Interviewer: An aspartate sits in the middle of a highly charged, helical site on our target, a coiled coil domain-containing protein from Rhodobacterales.

The target is: MINSEAQFEKFESQLAEWKAQVAQLEAKAAGAAAEAKPAYLREVEELKEKFAKSQKQYDDVRKAQENGATDDLSGLQSTWHDLGVAVGKAMGRFG

The starting antibody Fv is: VH: QITLKESGPTLVKPTQTLTLTCTFSGFSLSTYNRGISWIRQPPGKALEWLALIDWNDNKYNNPSLKSRLTVTKDTSKNQVVLTMTNMDPVDTATYYCARRDYTPSFDYWGQGTLVTVSS VL: DIQMTQSPSSLSTSVGDRVTITCRASQGILGSLAWYQQKPGKAPKLLIYEYFILESGVASRFSGSGSGTDFTFTISSLQPEDVATYFCQQTYSNTATFGQGTKLEIK

Predicted structure:
């Protein structure tokens, strides 16, 4: 049994927050000083990859649940933790 | 399995009102952050977004067509209805309904229905 | 109202070539952009959302990039089954708008 409505809202809200943060970091990296810019852009690309992985994992489970599968969202924790840590570090460094 | 299907008349005379029904299954429009949009495409031309109704009963219409469009939903029947007044031959198009998900994007589409407007 | 300017309007190239299609928004959209593929007689199919994220089941040769107002859709190595019309769509506002489309053919 899936308690999906409350969990959909929780996960989708978190994804929206991270999306906004990654977009902000990308803009700041693009405007960085020449000597720092390559490293910041590389870090942003890593963040985008982690975000895409997190969102894809959620979307796969969500769509499976909407099609009647019993998959749950418990397997997302490590990927989402990694993304949250990476976003936090980047926000502190150049956010 | 998520599906959407458009139904309604395929031939309409100028000045008449078009009513199209989108019947969907595999999800509920009461589910958080889901919506149904209507999109049309004249033969050989670009897609044109028409309207959106969401889970919270918020409604949005294409500004260039705003006064001609009404969108409503019946969540218990899994149906969304588009009404478009004062049809004209330039409104001849394939009409689609599509689900908007939380991303937001249109992840599932109906097959479309061609509506021809001629005297 | 957010206008989407898509280019080129048509493109003819060879199997194996890299394909690039661009889409420009009339204002910043914070990466809220989707790409769709439409084959003749069929409904559009979502390929990419949030300008760079592939929809589930979409081949890895498709990719998206961009920032601010300028966005790019790329097919790294064109396959015969990629012949279609491609559309971008801004998802930033509740009143979605589509680009004019790019018809892709193999010469």
């Amino acid at each position: 049994m899936i308690n999906s409505e409350a969990q959909f809202e929780k996960f989708e809200s978190q994804l929206a927050e991270w999306k906004a943060q990654v977009a902000q970091l990308e803009a700041k990296a693009a405007g960085a000083a020449a000597e720092a810019k390559p490293a910041y852009l590389r870090e942003v690309e890593e963040l985008k990859e982690k975000f895409a992985k997190s969102q894809k994992q959620y979307d796969d489970v969500r769509k499976a649940q909407e099609n009647g599968a019993t998959d749950d969202l418990s397997g997302l924790q490590s990927t989402w933790h990694d993304l949250g840590v990476a976003v936090g570090k980047a926000m502190g460094r150049f956010g | 399995q998520i599906t959407l299907k458009e139904s309604g008349p395929t031939l309409v005379k100028p000045t008449q009102t078009l009513t199209l029904t989108c019947t969907f299954s595999g999800f509920s429009l009461s589910t958080y952050n889901r919506g149904i949009s209507w999109i049309r495409q004249p033969p050989g031309k670009a897609l044109e977004w028409l309207a959106l109704i969401d889970w919270n009963d918020n409604k949005y219409n294409n500004p260039s067509l705003k006064s001609r469009l009404t969108v409503t939903k019946d969540t218990s029947k899994n149906q969304v209805v588009l009404t478009m007044t004062n049809m004209d031959p330039v409104d001849t198009a394939t009409y689609y309904c599509a689900r908007r998900d939380y991303t937001p994007s249109f992840d599932y589409w109906g097959q479309g229905t061609l509506v021809t407007v001629s005297s | 109202d957010i206008q989407m300017t898509q280019s080129p309007s048509s493109l003819s190239t060879s199997v194996g070539d890299r394909v690039t299609i661009t889409c420009r928004a009339s204002q910043g959209i914070l990466g809220s952009l989707a790409w769709y593929q439409q084959k003749p007689g069929k409904a559009p199919k979502l390929l990419i959302y949030e300008y760079f994220i592939l929809e589930s089941g979409v081949a890895s040769r498709f990719s998206g990039s961009g920032s601010g107002t300028d966005f790019t859709f790329t097919i790294s190595s064109l396959q015969p089954e990629d012949v279609a019309t491609y559309f971008c769509q801004q998802t930033y506002s509740n009143t979605a708008t589509f680009g004019q489309g790019t018809k892709l053919e193999i010469k």

How do they meet?

Designer: That aspartate, Asp59, hydrogen-bonds to H:Tyr102 and L:Tyr49. H: and L: mark the heavy and light chains, target residues have no prefix, and numbering is sequential along each chain. Every structure and outcome here is computed, not measured.

Interviewer: Is the candidate with H:R99G and L:Y49S a poorer binder than the start?

Designer: Yes, it is predicted to be poorer. Glycine cannot keep H:Arg99's salt bridge to Glu66, and serine probably falls short of Asp59. No reliable pose emerges to show which matters.

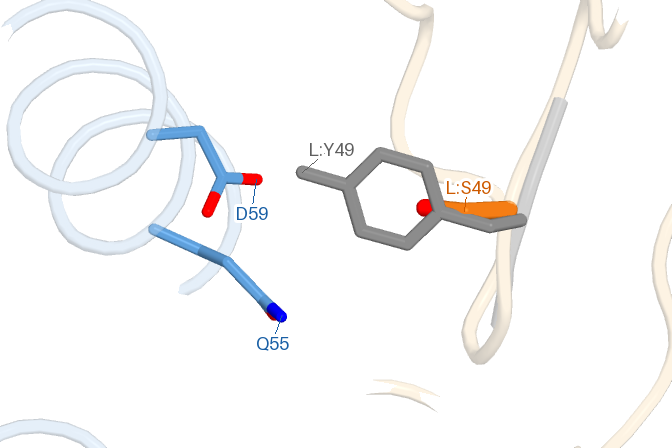
L:Y49S overlaid on the earlier pose, with the old side chain gray, the new orange, and target residues Gln55 and Asp59 blue. Dashes in these pictures mark polar contacts in a single prediction; only those that persist from model to model count as bonds in the text.

Interviewer: Explain what H:G26D, H:Y102L and L:Y51D do to binding.

Designer: They greatly impair predicted binding, leaving the pose uncertain. H:Tyr102 lies against Glu12, Leu15 and Tyr58, and leucine cannot replace its bond to Asp59. H:Asp26 might also repel Glu66, while L:Tyr51's contact with Lys48 is at risk.

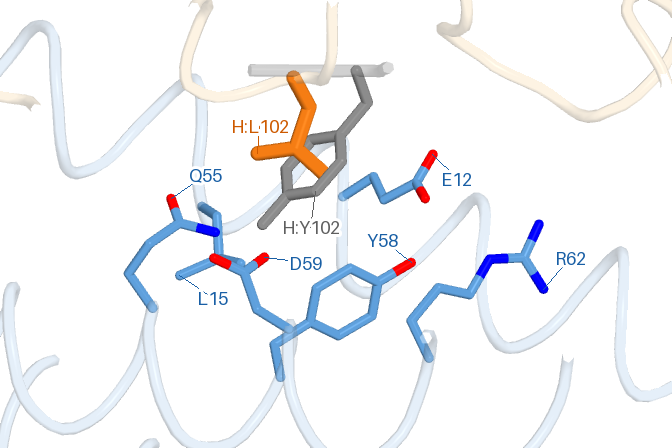
H:Y102L among Glu12, Leu15, Tyr58 and Asp59.

Interviewer: How would L:Y49G, L:E50V and L:S56Q change the interaction?

Designer: They would be expected to weaken it greatly. There is no dependable structure, but the side chains they replace bond to Asp59, Lys19 and Asp60, respectively.

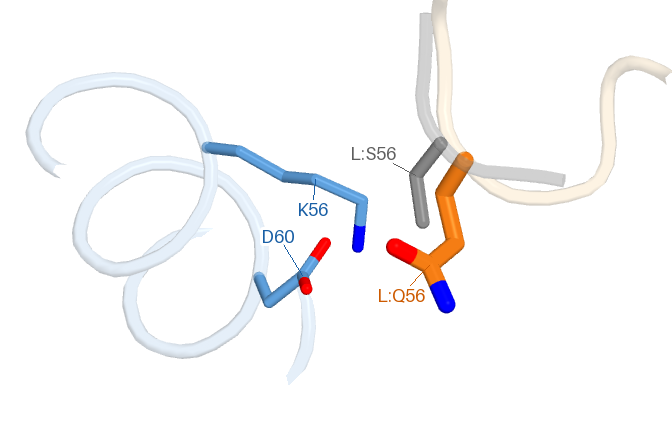
L:S56Q overlaid on the earlier pose, near Lys56 and Asp60.

Interviewer: Do H:Y32S and L:F52Q make a poorer binder?

Designer: No, a better one in the prediction, so both carry forward. Serine still touches Glu9, and glutamine keeps Ala52 while leaving Lys48. L:Tyr51 loses its Lys48 hydrogen bond, but H:Asn33 gains one to Glu12, and L:Tyr49 settles against Asp59. Shedding bulky rings may improve the fit.

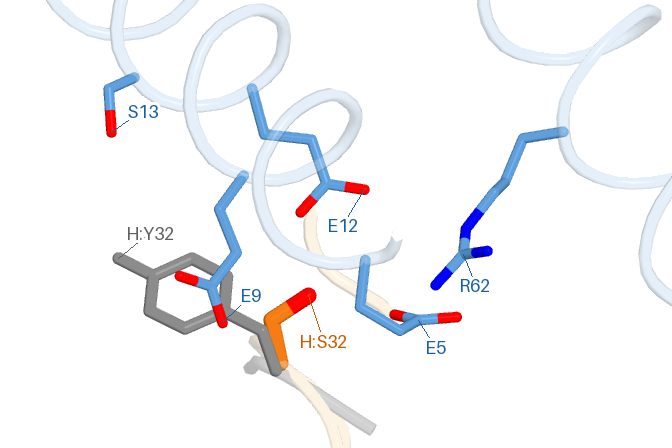
H:Y32S near Glu5, Glu9 and Glu12.

Interviewer: Explain the effect of H:R99H with L:Y49H.

Designer: Modelled binding suffers badly, with no trustworthy pose. Histidine is shorter than either original and mostly neutral, so it probably serves Glu66 and Asp59 poorly.

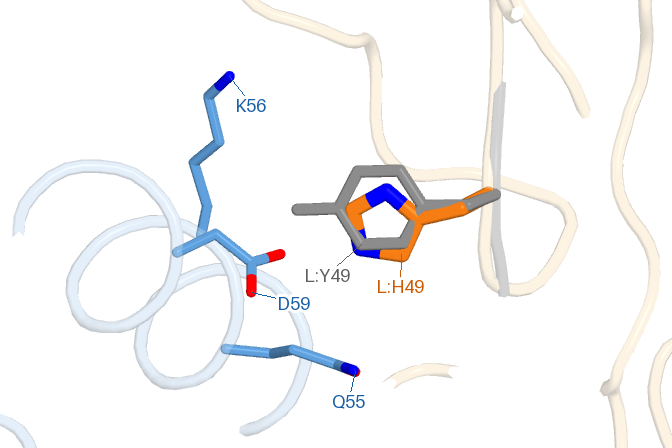
L:Y49H overlaid on the earlier pose, near Gln55 and Asp59.

Interviewer: How would H:R34N, L:Y49N and L:L54E affect the interaction?

Designer: They are predicted to weaken it sharply, and the pose is unresolved. H:Arg34's salt bridges to Glu12 and Glu66 become impossible, and the ring against Asp59 goes. L:Leu54 bonds to Lys56 through backbone, so its mutation is harder to interpret.

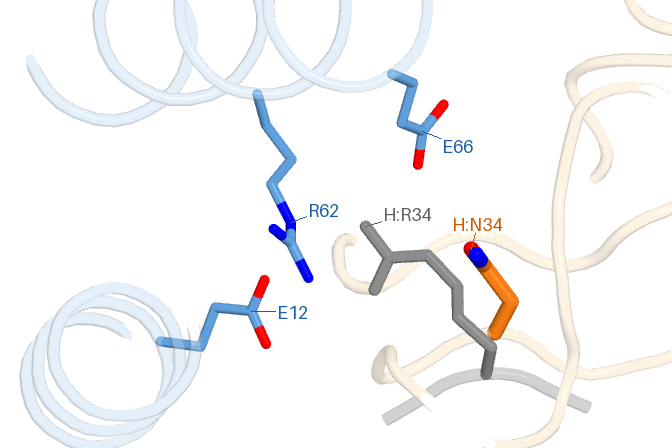
H:R34N near Glu12, Arg62 and Glu66.

Interviewer: Is the H:R34K, L:S32K and L:S56M candidate poorer than the best design so far?

Designer: No, it is computed to be about equivalent, and is not kept. H:Lys34 lacks arginine's salt bridges, L:Lys32 gives up a hydrogen bond to Lys19, and L:Met56 trades one to Asp60 for packing against Asp60 and Lys63. Either that packing compensates or those bonds contribute little.

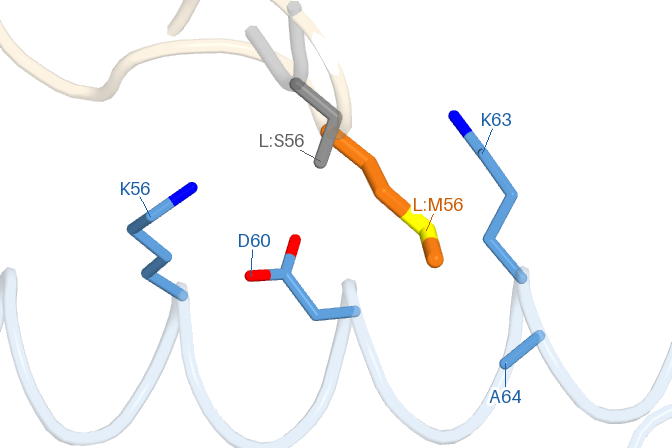
L:S56M near Asp60 and Lys63.

Interviewer: Explain what H:S32P, H:S105D and L:L30A do.

Designer: They leave predicted binding essentially unchanged and are set aside. Proline keeps the Glu9 contact, H:105 has no lasting partner either way, and alanine only grazes Ala23, where leucine rested.

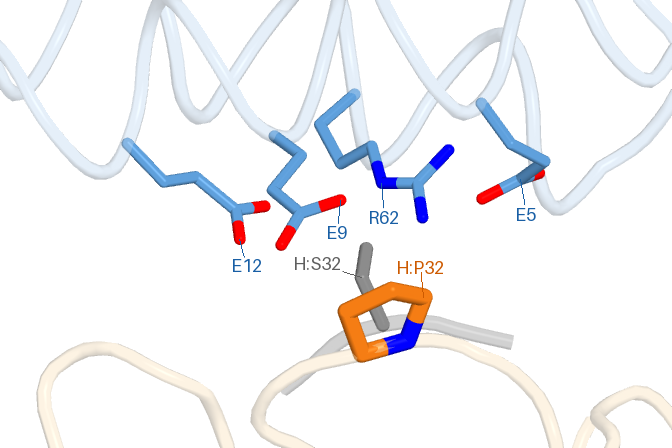
H:S32P near Glu5 and Glu9.

Interviewer: How would H:T103D and L:Y51E change things?

Designer: They would weaken the modelled interaction. H:Thr103 merely brushes Asp59, but aspartate puts a negative charge beside it, suggesting repulsion. L:51 stays marginal to Lys48.

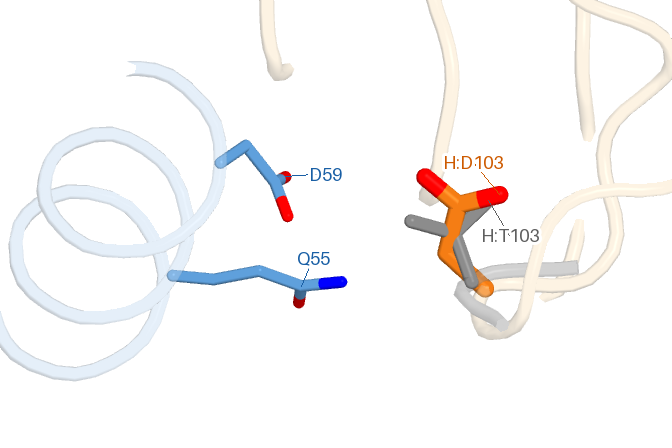
H:T103D near Gln55 and Asp59.

Interviewer: Do H:Y102F, L:Y49E and L:I53T give a poorer binder?

Designer: Yes, far poorer by prediction, without a credible pose. Both tyrosine hydroxyls that bond to Asp59 disappear, and glutamate may repel it. Threonine also offers less nonpolar surface where L:Ile53 meets Ala52, Gln55 and Lys56.

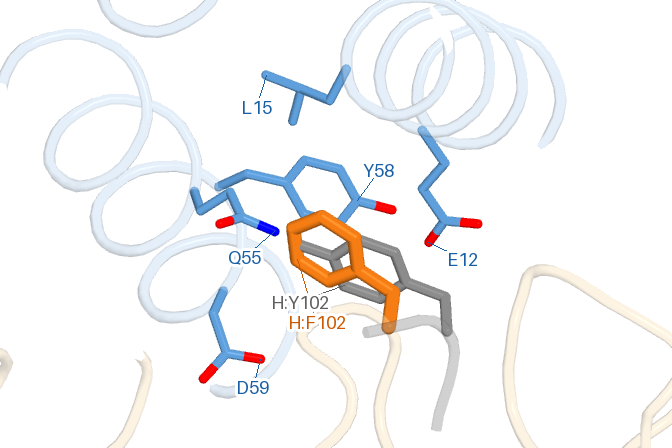
H:Y102F near Leu15, Tyr58 and Asp59.

Interviewer: Explain what H:R99D and L:E50D do to binding.

Designer: They severely impair computed binding. The pose is uncertain, but H:Asp99 reverses the charge facing Glu66, and the shorter L:Asp50 may struggle to keep the salt bridge to Lys19.

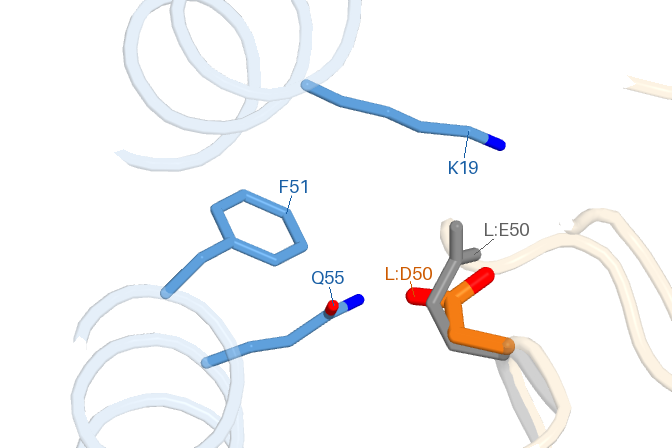
L:E50D overlaid on the earlier pose, near Lys19 and Gln55.

Interviewer: How would L:Y49T and L:I53T alter the interaction?

Designer: They are expected to weaken it. L:Thr49 scarcely reaches Gln55 and Asp59, losing tyrosine's packing and hydrogen bond, and L:Leu54's backbone bond to Lys56 goes too. A new bond from L:Thr53 to Gln55 apparently cannot compensate.

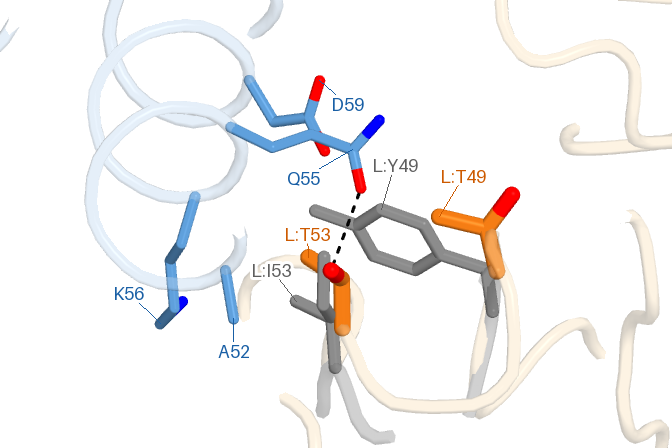
L:I53T and L:Y49T near Ala52, Gln55, Lys56 and Asp59.

Interviewer: Is the candidate with H:P104S and L:L30N a poorer binder?

Designer: No, it is predicted to be better, and becomes the best design so far. Direct contacts don't explain why: H:104 has no stable partner before or after, and L:30 loosens its contact with Ala23. H:Tyr102 gains a hydrogen bond to Gln55, perhaps because removing proline relaxes their shared antibody loop.

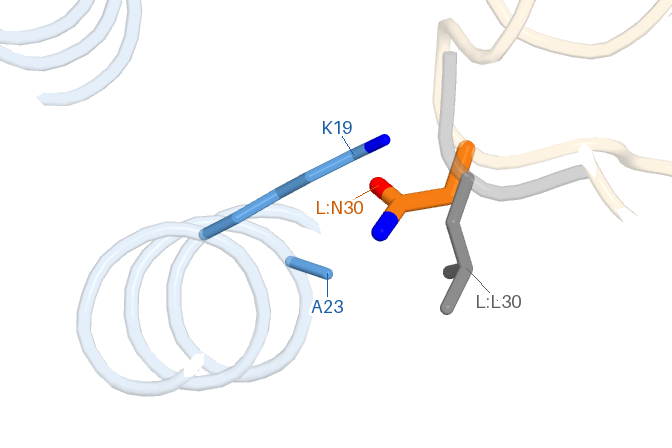
L:L30N near Lys19 and Ala23.

Interviewer: Explain the effect of H:W55Y, L:I53L and L:E55Q.

Designer: They impair predicted binding, and the antibody sits differently. H:55 moves from Glu9 to Ala52, L:53 leaves the Ala52 patch for Ala23 and Gln24, and L:55 loses its Lys63 salt bridge. No single mutation can be blamed.

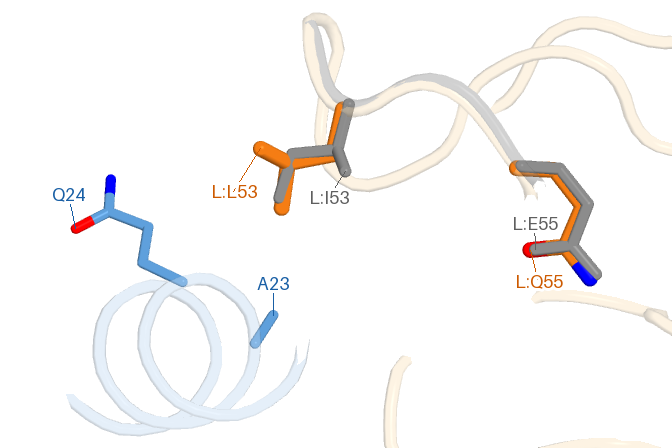
L:I53L and L:E55Q, with the old binder overlaid on the new pose and Ala23 and Gln24 drawn.

Interviewer: How would H:G26P and L:E50T change the interaction?

Designer: They would weaken it, the prediction says. L:Thr50 exchanges the Lys19 salt bridge for a hydrogen bond to Gln55, plausibly a poor trade. H:26 loses its faint contact with Glu66, and L:Ser56 its bond to Asp60.

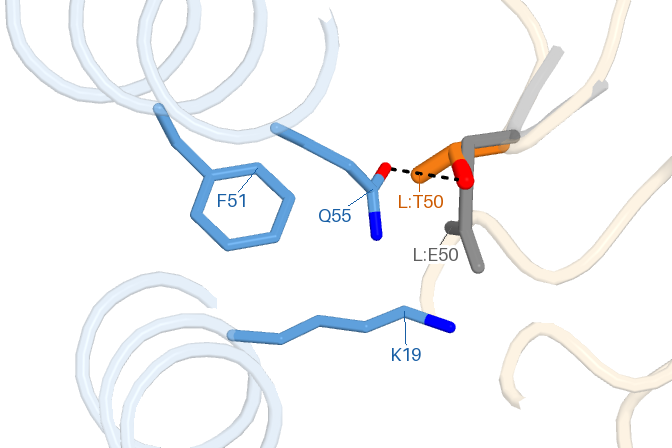
L:E50T near Lys19, Phe51 and Gln55.

Interviewer: Do H:N33T and L:Q52I make a poorer binder?

Designer: Yes, poorer as modelled. H:Thr33 actually gains packing against Glu9 and a bond to Glu12, which asparagine by now only skims. However, L:Ile52 draws back from Ala52 and L:Glu50 sits less snugly against Lys19, which may outweigh those gains.

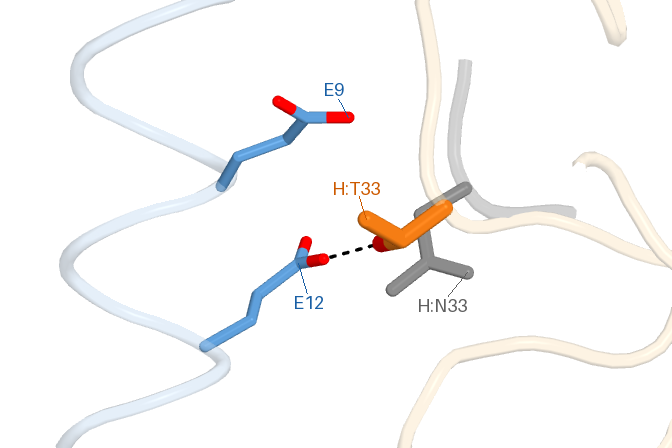
H:N33T near Glu9 and Glu12.

Interviewer: Explain what H:Y102R, H:Y108W and L:E55Q do to binding.

Designer: They enhance predicted binding and are kept. H:Arg102 gives up packing against Leu15 and Tyr58, retains Glu12 and Gln55, and forms a salt bridge with Asp59. At Lys63, H:Trp108 loses contact, H:Asp107 loses its salt bridge, and L:Gln55 replaces one with a hydrogen bond. A positive charge between two acids plausibly repays those losses, though no candidate isolates it.

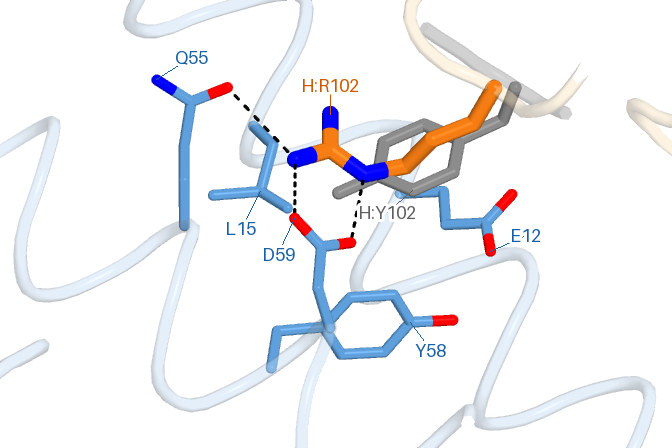
H:Y102R near Glu12, Gln55 and Asp59.

Interviewer: Which design is best overall?

Designer: That one, with a confidently modelled interface and far better predicted binding than the start. It carries H:Y32S, H:Y102R, H:P104S, H:Y108W, L:L30N, L:F52Q and L:E55Q.

Its sequence is: VH: QITLKESGPTLVKPTQTLTLTCTFSGFSLSTSNRGISWIRQPPGKALEWLALIDWNDNKYNNPSLKSRLTVTKDTSKNQVVLTMTNMDPVDTATYYCARRDRTSSFDWWGQGTLVTVSS VL: DIQMTQSPSSLSTSVGDRVTITCRASQGINGSLAWYQQKPGKAPKLLIYEYQILQSGVASRFSGSGSGTDFTFTISSLQPEDVATYFCQQTYSNTATFGQGTKLEIK

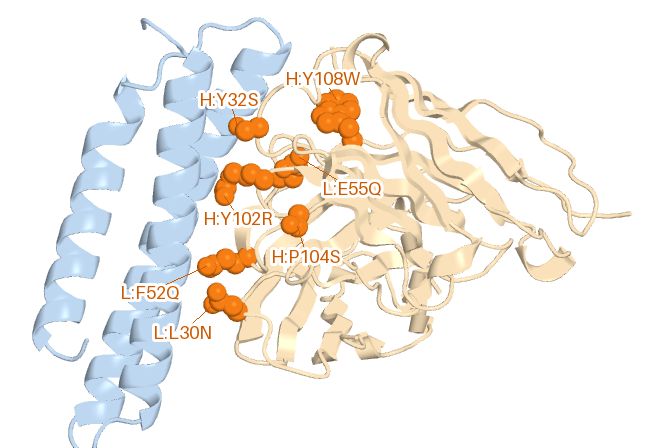
The final complex, with the target pale blue, the binder pale orange and mutated side chains as orange spheres.

Interviewer: What does this target want from a binder?

Designer: The predictions favor long hydrogen-bond donors around Asp59: tyrosine at L:49 and arginine at H:102. They also favor arginine at H:99 for Glu66, glutamate at L:50 for Lys19, and isoleucine at L:53 against Ala52, Gln55 and Lys56. Aromatic rings seem unnecessary at H:32 and L:52, as do salt bridges to Lys63.

Mutations always come in groups here, so these preferences are inferred. Still, the predictions argue against adding acids beside Asp59 or Glu66, and every candidate that replaces L:Tyr49, H:Arg99, L:Glu50 or L:Ile53 is expected to bind more weakly.